Editing a nanobody against a HigA family antitoxin

The target is a HigA family addiction module antitoxin from Bacteroidales, possibly a single domain of it.

Target sequence: MIINIEGVNSRMIANNLTASQPMHPGELLKDELEARGISQKAFSEEIGIRPSIISEIIHGKRSISIEYAMLFEAALDIDADFWLKLQSDYDKEVVKANKSFMQRLNEIRKVAAFL

Starting nanobody, numbered sequentially along its chain: QVKLEESGGGLVQAGRSLRLSCAASEHTGGYPVLGWFRQAPGKERESVAVITVGYREASYADSVKGRFTISRDNAKKTLYLQMNSLKPEDTAVYYCAAGRYSSDEYDSWGQGTQVTVSS

Predicted complex (target, then binder):
Amino acid sequence: MIINIEGVNSRMIANNLTASQPMHPGELLKDELEARGISQKAFSEEIGIRPSIISEIIHGKRSISIEYAMLFEAALDIDADFWLKLQSDYDKEVVKANKSFMQRLNEIRKVAAFL
Amino acid sequence: QVKLEESGGGLVQAGRSLRLSCAASEHTGGYPVLGWFRQAPGKERESVAVITVGYREASYADSVKGRFTISRDNAKKTLYLQMNSLKPEDTAVYYCAAGRYSSDEYDSWGQGTQVTVSS
Repeated sequence: MIINIEGVNSRMIANNLTASQPMHPGELLKDELEARGISQKAFSEEIGIRPSIISEIIHGKRSISIEYAMLFEAALDIDADFWLKLQSDYDKEVVKANKSFMQRLNEIRKVAAFL
Repeated sequence: QVKLEESGGGLVQAGRSLRLSCAASEHTGGYPVLGWFRQAPGKERESVAVITVGYREASYADSVKGRFTISRDNAKKTLYLQMNSLKPEDTAVYYCAAGRYSSDEYDSWGQGTQVTVSS
């Protein structure tokens, strides 16, 4: 009578259960390093990346690339695909807040329906 | 693979509170899908509360919304379930679970802790 993991509602596990507002991925990196007691400098040295780049990522000034996501996976055991998903979700929320851009998308859809 | 151990269960009167803890063997950042589940006698296991690390909100079963709160302290490697305004129908074995991103199932489960709510 035990519900296995497949018996769990996928909405309760899947990303749609977390379709609320994602945090900036740099915040996740900062929080994880703090929780583990790892300084940004020590982390930068471990993965061979300049401290200024790590600081830019943490402060939201630089996106997490595929290469950096793979380095973070190797160093922290947090899946590279999760870093990339969080970055993508955050970027989409930023773009959706731009009313001018969203209006332009709607205009394009009207023209595309004619094509 | 992370090992999980629940604690904090027990016998309590209806209307009272309990706080469950789930101790993890390592920091849970690598397991972004975290949850509490419960199974009452003669019933199927059901989800109670789920969070995904990196997002700001949690999902709750309708029967516990407003009464239960999931939270996480990664520095202590611990997941919590605060259970307020307990009811007899909350009586169950409570389990914590942790899953990796892209996994179709939770990778690790605790052994469970019994919560019994008397009227």

All structures and binding effects described here come from computation, not from experiment.

The first variant is V50P/Y55R/Y106R. In the nanobody's CDR2, Val50 rests on the target's Met12, while Tyr55 lies against target Thr18, Pro22, Phe82 and Leu86 and hydrogen-bonds to Asp89. Tyr106 in CDR3 grazes target Met12 and Ile13. The variant ranks far worse, so the starting sequence remains the working design. The pose shifts, Pro50 and Arg106 find no stable partner, and Arg55 only brushes target Glu93. A charged, flexible arginine probably suits the largely nonpolar site of Tyr55 poorly, though any of the edits could contribute.

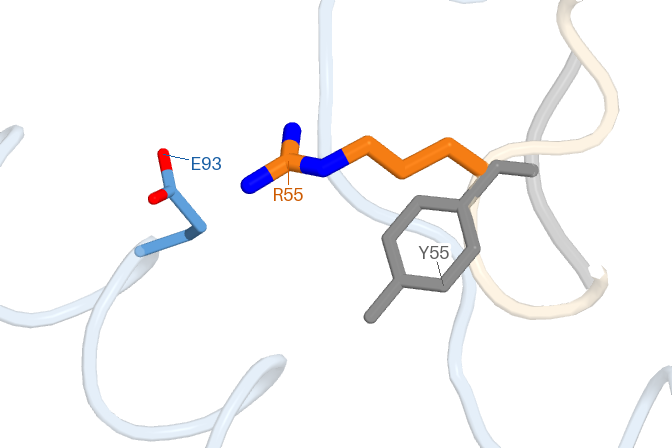
Y55R near target Glu93, with the old binder laid onto the new pose, the old side chain in gray, the new one in orange and target residues in blue. Each close-up shows one of several predicted models, with close polar atoms joined by dashes; the description keeps to bonds found in a majority of the models.

G29Y/G54Y puts aromatic rings in place of two glycines. Gly29 in CDR1 lightly touches target Glu32 and Ile78, and Gly54 in CDR2 makes a backbone-to-backbone hydrogen bond with target Met23. Computed binding goes down sharply, and the edits are dropped. No reliable pose emerges. Glycine lets a backbone approach closely and adopt unusual angles, so a tyrosine at either site may crowd the target or distort its loop.

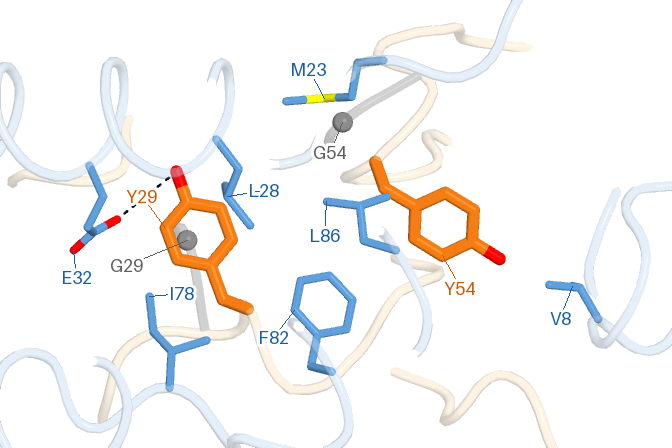
G54Y and G29Y, with target Met23, Leu28, Glu32, Ile78 and Phe82 among the residues drawn.

In T52I/E105Y, the edited residues are Thr52 in CDR2, which sits against target Phe82, and Glu105 in CDR3, which has no lasting contact. This variant ranks about level with the working design and is not adopted. In an altered pose, Ile52 meets target Leu17 and Tyr105 meets target Ile2. Both pairings are chemically reasonable, but new nonpolar contacts do not necessarily add up to a net gain.

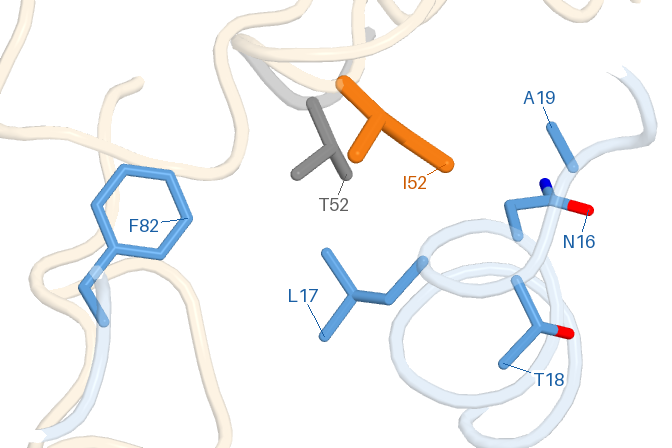
T52I with target Asn16, Leu17, Thr18, Ala19 and Phe82.

V33Y/Y55T/E57T swaps the ring of Tyr55, with its nonpolar contacts and its bond to target Asp89, for a short side chain. Val33 in CDR1 and Glu57 in CDR2 only skim target Ile13 and Ser20, respectively. The variant underperforms badly in silico and is discarded. Its placement on the target is uncertain. Threonine likely cannot fill the tyrosine's space or reach its partner, and added bulk at position 33 may compound the problem.

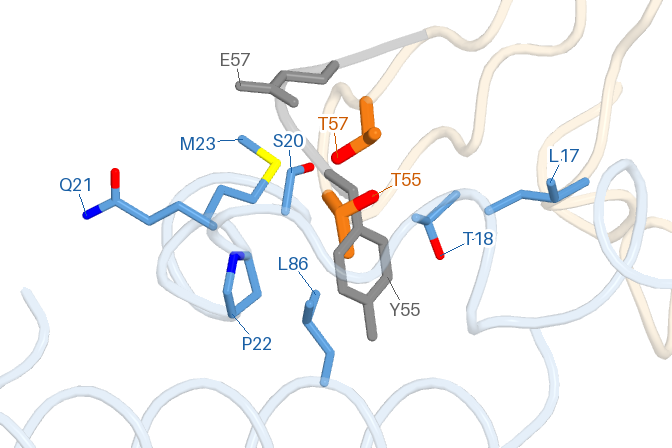
Y55T and E57T in the variant laid onto the earlier design's pose, with target Thr18, Ser20, Pro22 and Leu86 among the residues drawn.

V33W/Y55M revisits Val33, at the edge of target Ile13, and Tyr55, against target Pro22, Phe82 and Leu86. The pair is expected to reduce affinity greatly, and the working design stands. Again there is no trustworthy pose. Methionine is hydrophobic but has neither a flat ring nor a hydroxyl for target Asp89. That may explain the loss, although the large tryptophan could be equally responsible.

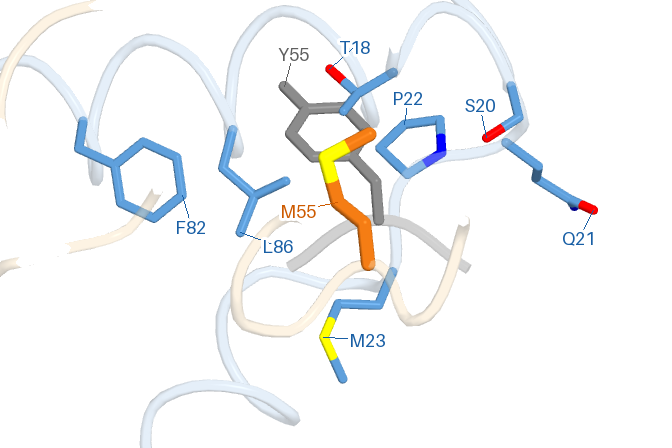
Y55M in the variant laid onto the earlier design's pose, with target Thr18, Pro22, Phe82 and Leu86 among the residues drawn.

Next comes G54Q/Y101E. Gly54 supplies the backbone bond to target Met23, and Tyr101 in CDR3 lies over Asp81, Phe82 and Lys85 on a target helix. Computed binding goes down, so neither edit is kept. The nanobody moves, and Gln54 touches target Pro22 but lacks the Met23 bond. Glu101 holds no steady contact, and the unedited Tyr55 loses target Leu86 and its bond to Asp89. Glutamate plausibly fails to replace a broad ring, especially beside the target's acidic Asp81.

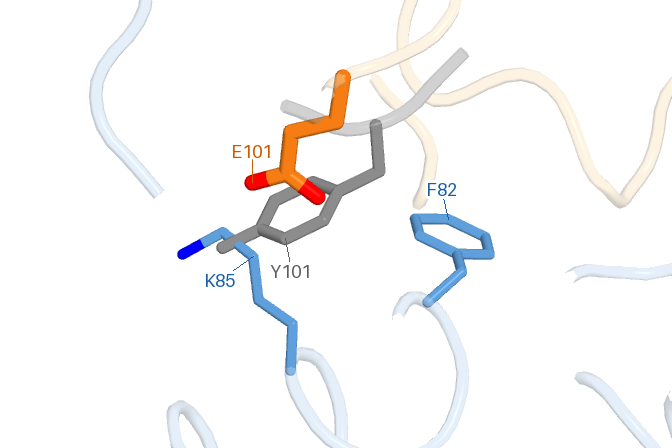
Y101E with target Phe82 and Lys85, the old binder laid onto the new pose.

R56K/Y106K introduces two lysines. Arg56 in CDR2 forms a salt bridge with target Glu27, while Tyr106 is in marginal contact with target Met12 and Ile13. Predicted affinity is essentially unchanged, and the working design is retained. Lys56 lacks the salt bridge, but in a shifted pose it bonds backbone to backbone with target Gln21 and leans on Met23. Lys106 engages nothing consistently. Contacts gained elsewhere, including nanobody Phe37 against target Met12, may offset what is lost.

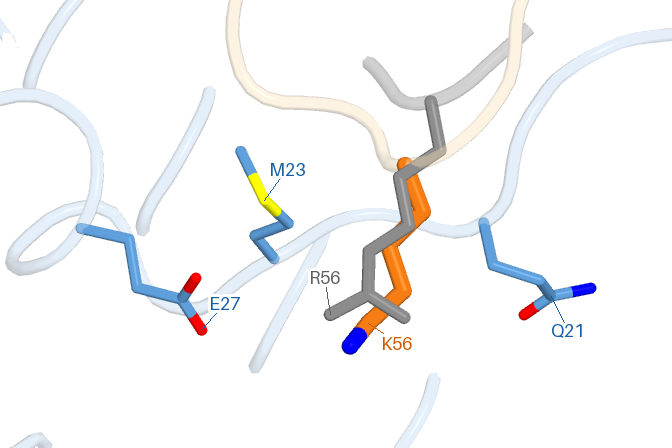
R56K with target Gln21, Met23 and Glu27.

V50P/Y106F alters the nanobody residues near target Met12, which Val50 rests on and Tyr106 only grazes. It ranks worse and is set aside. The pose changes, and neither new residue keeps a stable contact. Proline is the likelier culprit, since it removes a backbone hydrogen-bond donor from a strand and position 106 has already accepted lysine. No variant tests it alone, however.

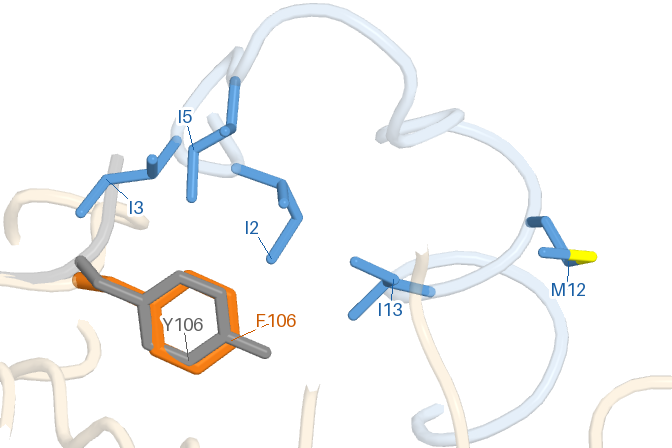
Y106F with target Ile2, Ile3, Ile5, Met12 and Ile13.

G30D/V33G/Y106P changes three residues with only light contacts. Gly30 in CDR1 is near target Asp77 and Ile78, Val33 near target Ile13, and Tyr106 near target Met12 and Ile13. Affinity is expected to fall steeply, and the variant is rejected. It has no dependable pose. Asp30 may be repelled by the target's Asp77, while the new glycine and proline could disturb the shapes of the loops.

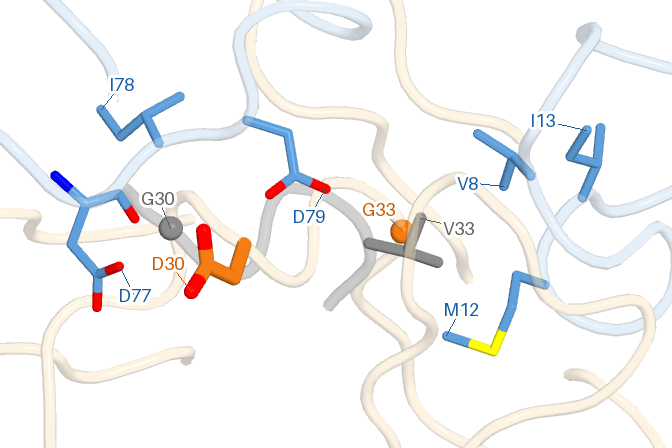
G30D and V33G, with target Ile13, Asp77, Ile78 and Asp79 among the residues drawn.

G30P/D104E also replaces Gly30, beside target Asp77 and Ile78, along with Asp104 in CDR3, which has no regular partner. This variant outperforms the working design in silico and takes its place, carrying both edits forward. With the pose adjusted, Pro30 settles against target Asp77, and Glu104 just reaches target Arg11. Proline may steady CDR1 while offering a small, uncharged surface to the acidic target loop. The longer glutamate could also help through attraction to the arginine.

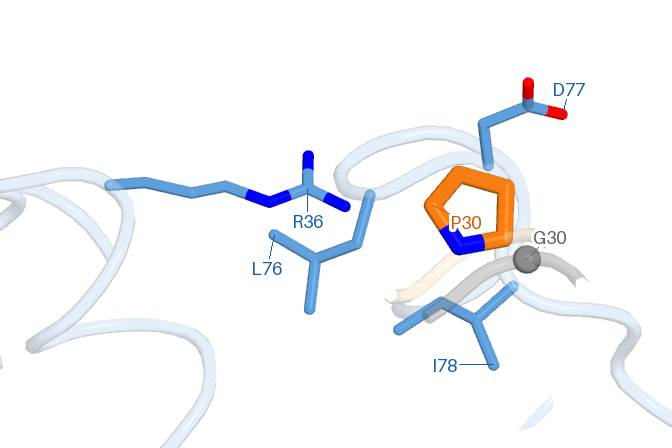
G30P with target Arg36, Leu76, Asp77 and Ile78.

Y55N/E104N places amides at two positions. Tyr55 now contacts target Pro22, Phe82, Leu86 and Asp89, still hydrogen-bonding to the last, and Glu104 brushes target Arg11. The variant ranks far below the working design and goes no further. No convincing pose is found. Asparagine can form hydrogen bonds, but it is probably too short and polar to stand in for the tyrosine. Losing the charge at position 104 may matter too.

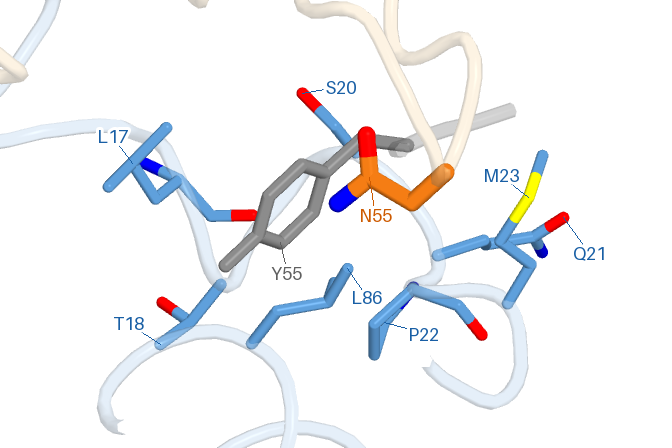
Y55N in the variant laid onto the earlier design's pose, with target Thr18, Pro22, Met23 and Leu86 among the residues drawn.

P30G/P32S exchanges both CDR1 prolines, Pro30 against target Asp77 and Pro32 against target Phe82. Computed binding drops a long way, so the prolines stay. In the shifted pose, Gly30 makes a backbone hydrogen bond with target Asp77, Ser32 still touches Phe82, and nanobody Arg72 gains a salt bridge to target Glu32. These contacts do not explain the decline. One possibility is that a more flexible loop pays a higher price to adopt its bound shape.

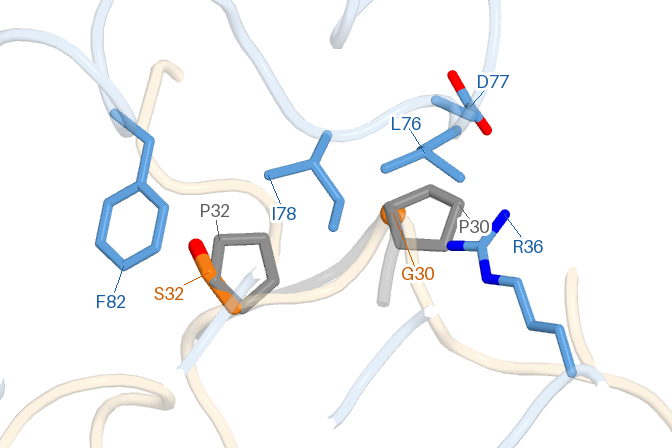
P30G and P32S with target Arg36, Leu76, Asp77, Ile78 and Phe82.

R56Q/S59D makes CDR2 more negative. In the working design, Arg56 lies along target Gln21, shares a backbone hydrogen bond with it and forms the salt bridge to Glu27. Ser59 has no persistent contact. The edits are expected to enhance affinity, and this variant becomes the working design. Gln56 keeps the Gln21 interactions without the salt bridge, and Asp59 lightly touches target Arg11. As the pose moves, nanobody Phe37 and Trp109 meet target Val8 and Ile5, respectively. The gain may come from that extra packing or from the acid near Arg11.

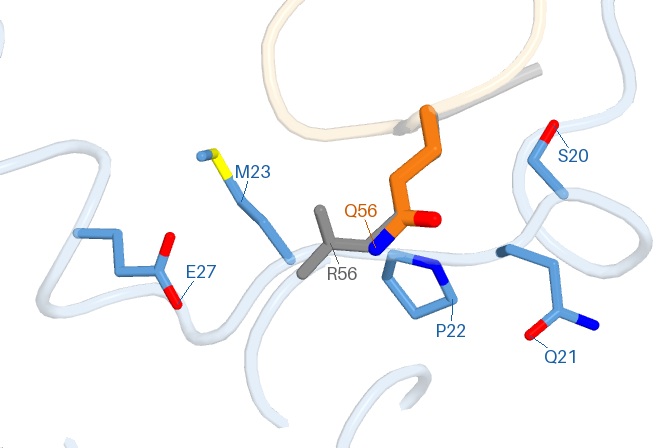
R56Q with target Ser20, Gln21, Pro22, Met23 and Glu27.

P30L/P32A substitutes other nonpolar residues for the prolines that touch target Asp77 and Phe82. It underperforms by a wide margin in silico, leaving the working design as it is. The variant cannot be placed on the target with confidence. Since both polar and nonpolar replacements have fared poorly, the prolines' hold on the backbone probably matters, although their separate roles remain unresolved.

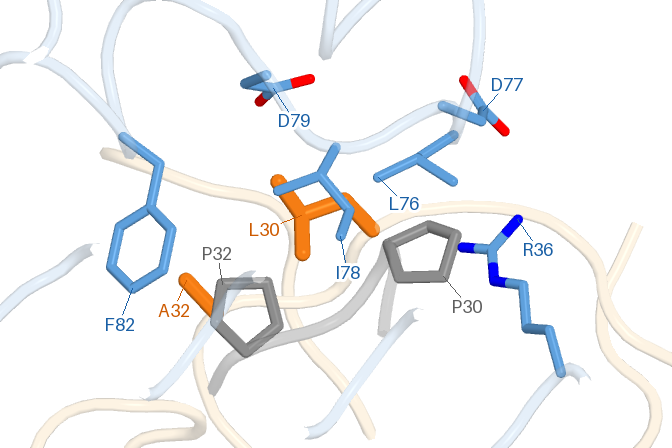
P30L and P32A in the variant laid onto the earlier design's pose, with target Asp77, Ile78 and Phe82 among the residues drawn.

V33I/T52I/Q56R adds two isoleucines and returns arginine to position 56. Val33 currently has no stable contact, Thr52 sits against target Leu17 and Phe82, and Gln56 pairs with target Gln21. Computed binding goes up, and all three edits enter the working design. Ile33 grazes target Ile5, and Ile52 rests on Phe82. Arg56 keeps the Gln21 interactions, lies against target Met23 and restores the Glu27 salt bridge. The pose shifts and the contacts of nanobody Phe37 and Trp109 disappear. The salt bridge and a more hydrophobic partner for Phe82 may both help, but neither is a sure gain, as earlier variants did well without the bridge and no better with Ile52.

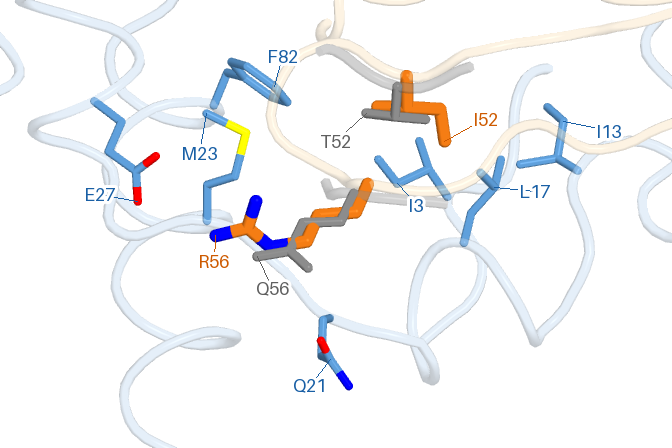
T52I and Q56R, with target Leu17, Gln21, Met23, Glu27 and Phe82 among the residues drawn.

H27W/E57L brings in larger or more hydrophobic side chains. His27 in CDR1 leans on target Arg36, and Glu57 skims target Asn16, Leu17 and Ser20. The variant ranks much worse and is not carried forward. Yet Trp27 contacts target Ala35 and Arg36, Leu57 contacts target Ala19 and Ser20, and nanobody Val50 and Tyr55 gain packing as well. The contacts leave this result unexplained.

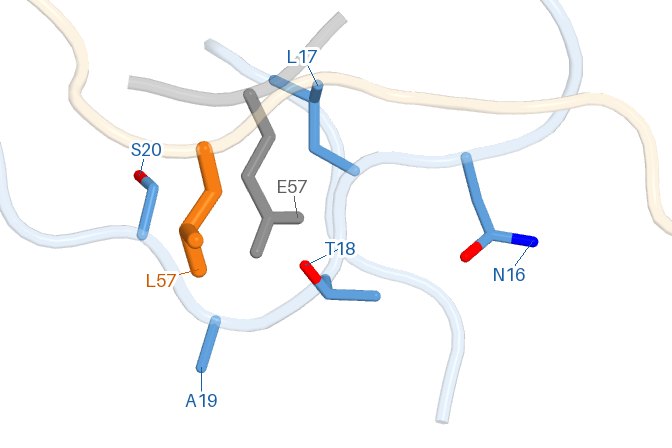
E57L with target Asn16, Leu17, Thr18, Ala19 and Ser20.

Y55L/E105Y changes Tyr55, which lies against target Pro22, Leu86 and Asp89 and hydrogen-bonds to that aspartate, together with Glu105, which has no steady partner. A large reduction in affinity is predicted, and the working design is kept. The variant yields no reliable pose. E105Y appeared earlier in a neutral variant, so suspicion falls on Leu55, which is nonpolar but lacks the tyrosine's reach and hydroxyl.

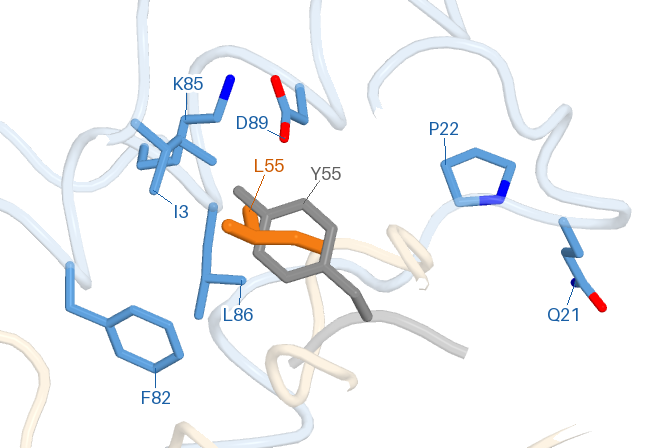
Y55L, with target Pro22, Phe82, Lys85, Leu86 and Asp89 among the residues drawn.

The best design overall is the one produced by V33I/T52I/Q56R. It differs from the start by G30P/V33I/T52I/S59D/D104E, ranks far better than the start and has a confidently predicted interface.

Final sequence: QVKLEESGGGLVQAGRSLRLSCAASEHTGPYPILGWFRQAPGKERESVAVIIVGYREADYADSVKGRFTISRDNAKKTLYLQMNSLKPEDTAVYYCAAGRYSSEEYDSWGQGTQVTVSS

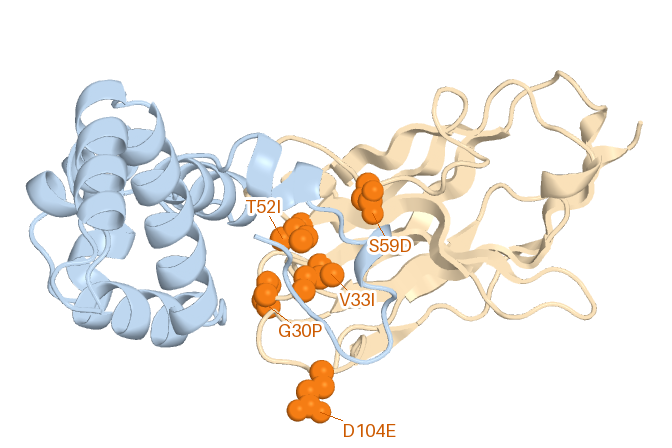
The final complex, with the target in pale blue, the nanobody in pale orange and the side chains that differ from the start as orange spheres.

Against this target, the predictions favor a binder that covers the helical surface around Phe82 and Leu86 with rings and compact nonpolar groups. Nanobody Pro32, Ile52 and Tyr101 gather on target Phe82, while Tyr55 spans target Pro22 and Leu86 and hydrogen-bonds to Asp89. Tyrosine appears to be the side chain to keep at position 55, since every variant replacing it ranks far worse, though each also carries other edits.

Around that core, the modelled interface pairs the backbones of nanobody Gly54 and Arg56 with target Met23 and Gln21, which argues for leaving position 54 without a side chain. The target's acidic residues find positive or polar partners. Nanobody Arg100 bridges to Asp77 and Asp79, Ser102 bonds to Asp79, framework Asn74 bonds to Asp31 and Glu32, and Arg56 bridges to Glu27, although position 56 also tolerates lysine or glutamine. At the margins, nanobody His27 rests on target Arg36, and Asp59 bonds to the backbone of target Ala14.

The predictions also favor prolines at nanobody positions 30 and 32 and a medium, branched side chain at 33. They weigh against acids at 30 or 101, which face target aspartates, against proline at 50, and against bulky residues at 27, 29, 33 or 54, with the caution that these edits were all tested in combination. Extra hydrophobic contact at the rim does not by itself improve predicted binding.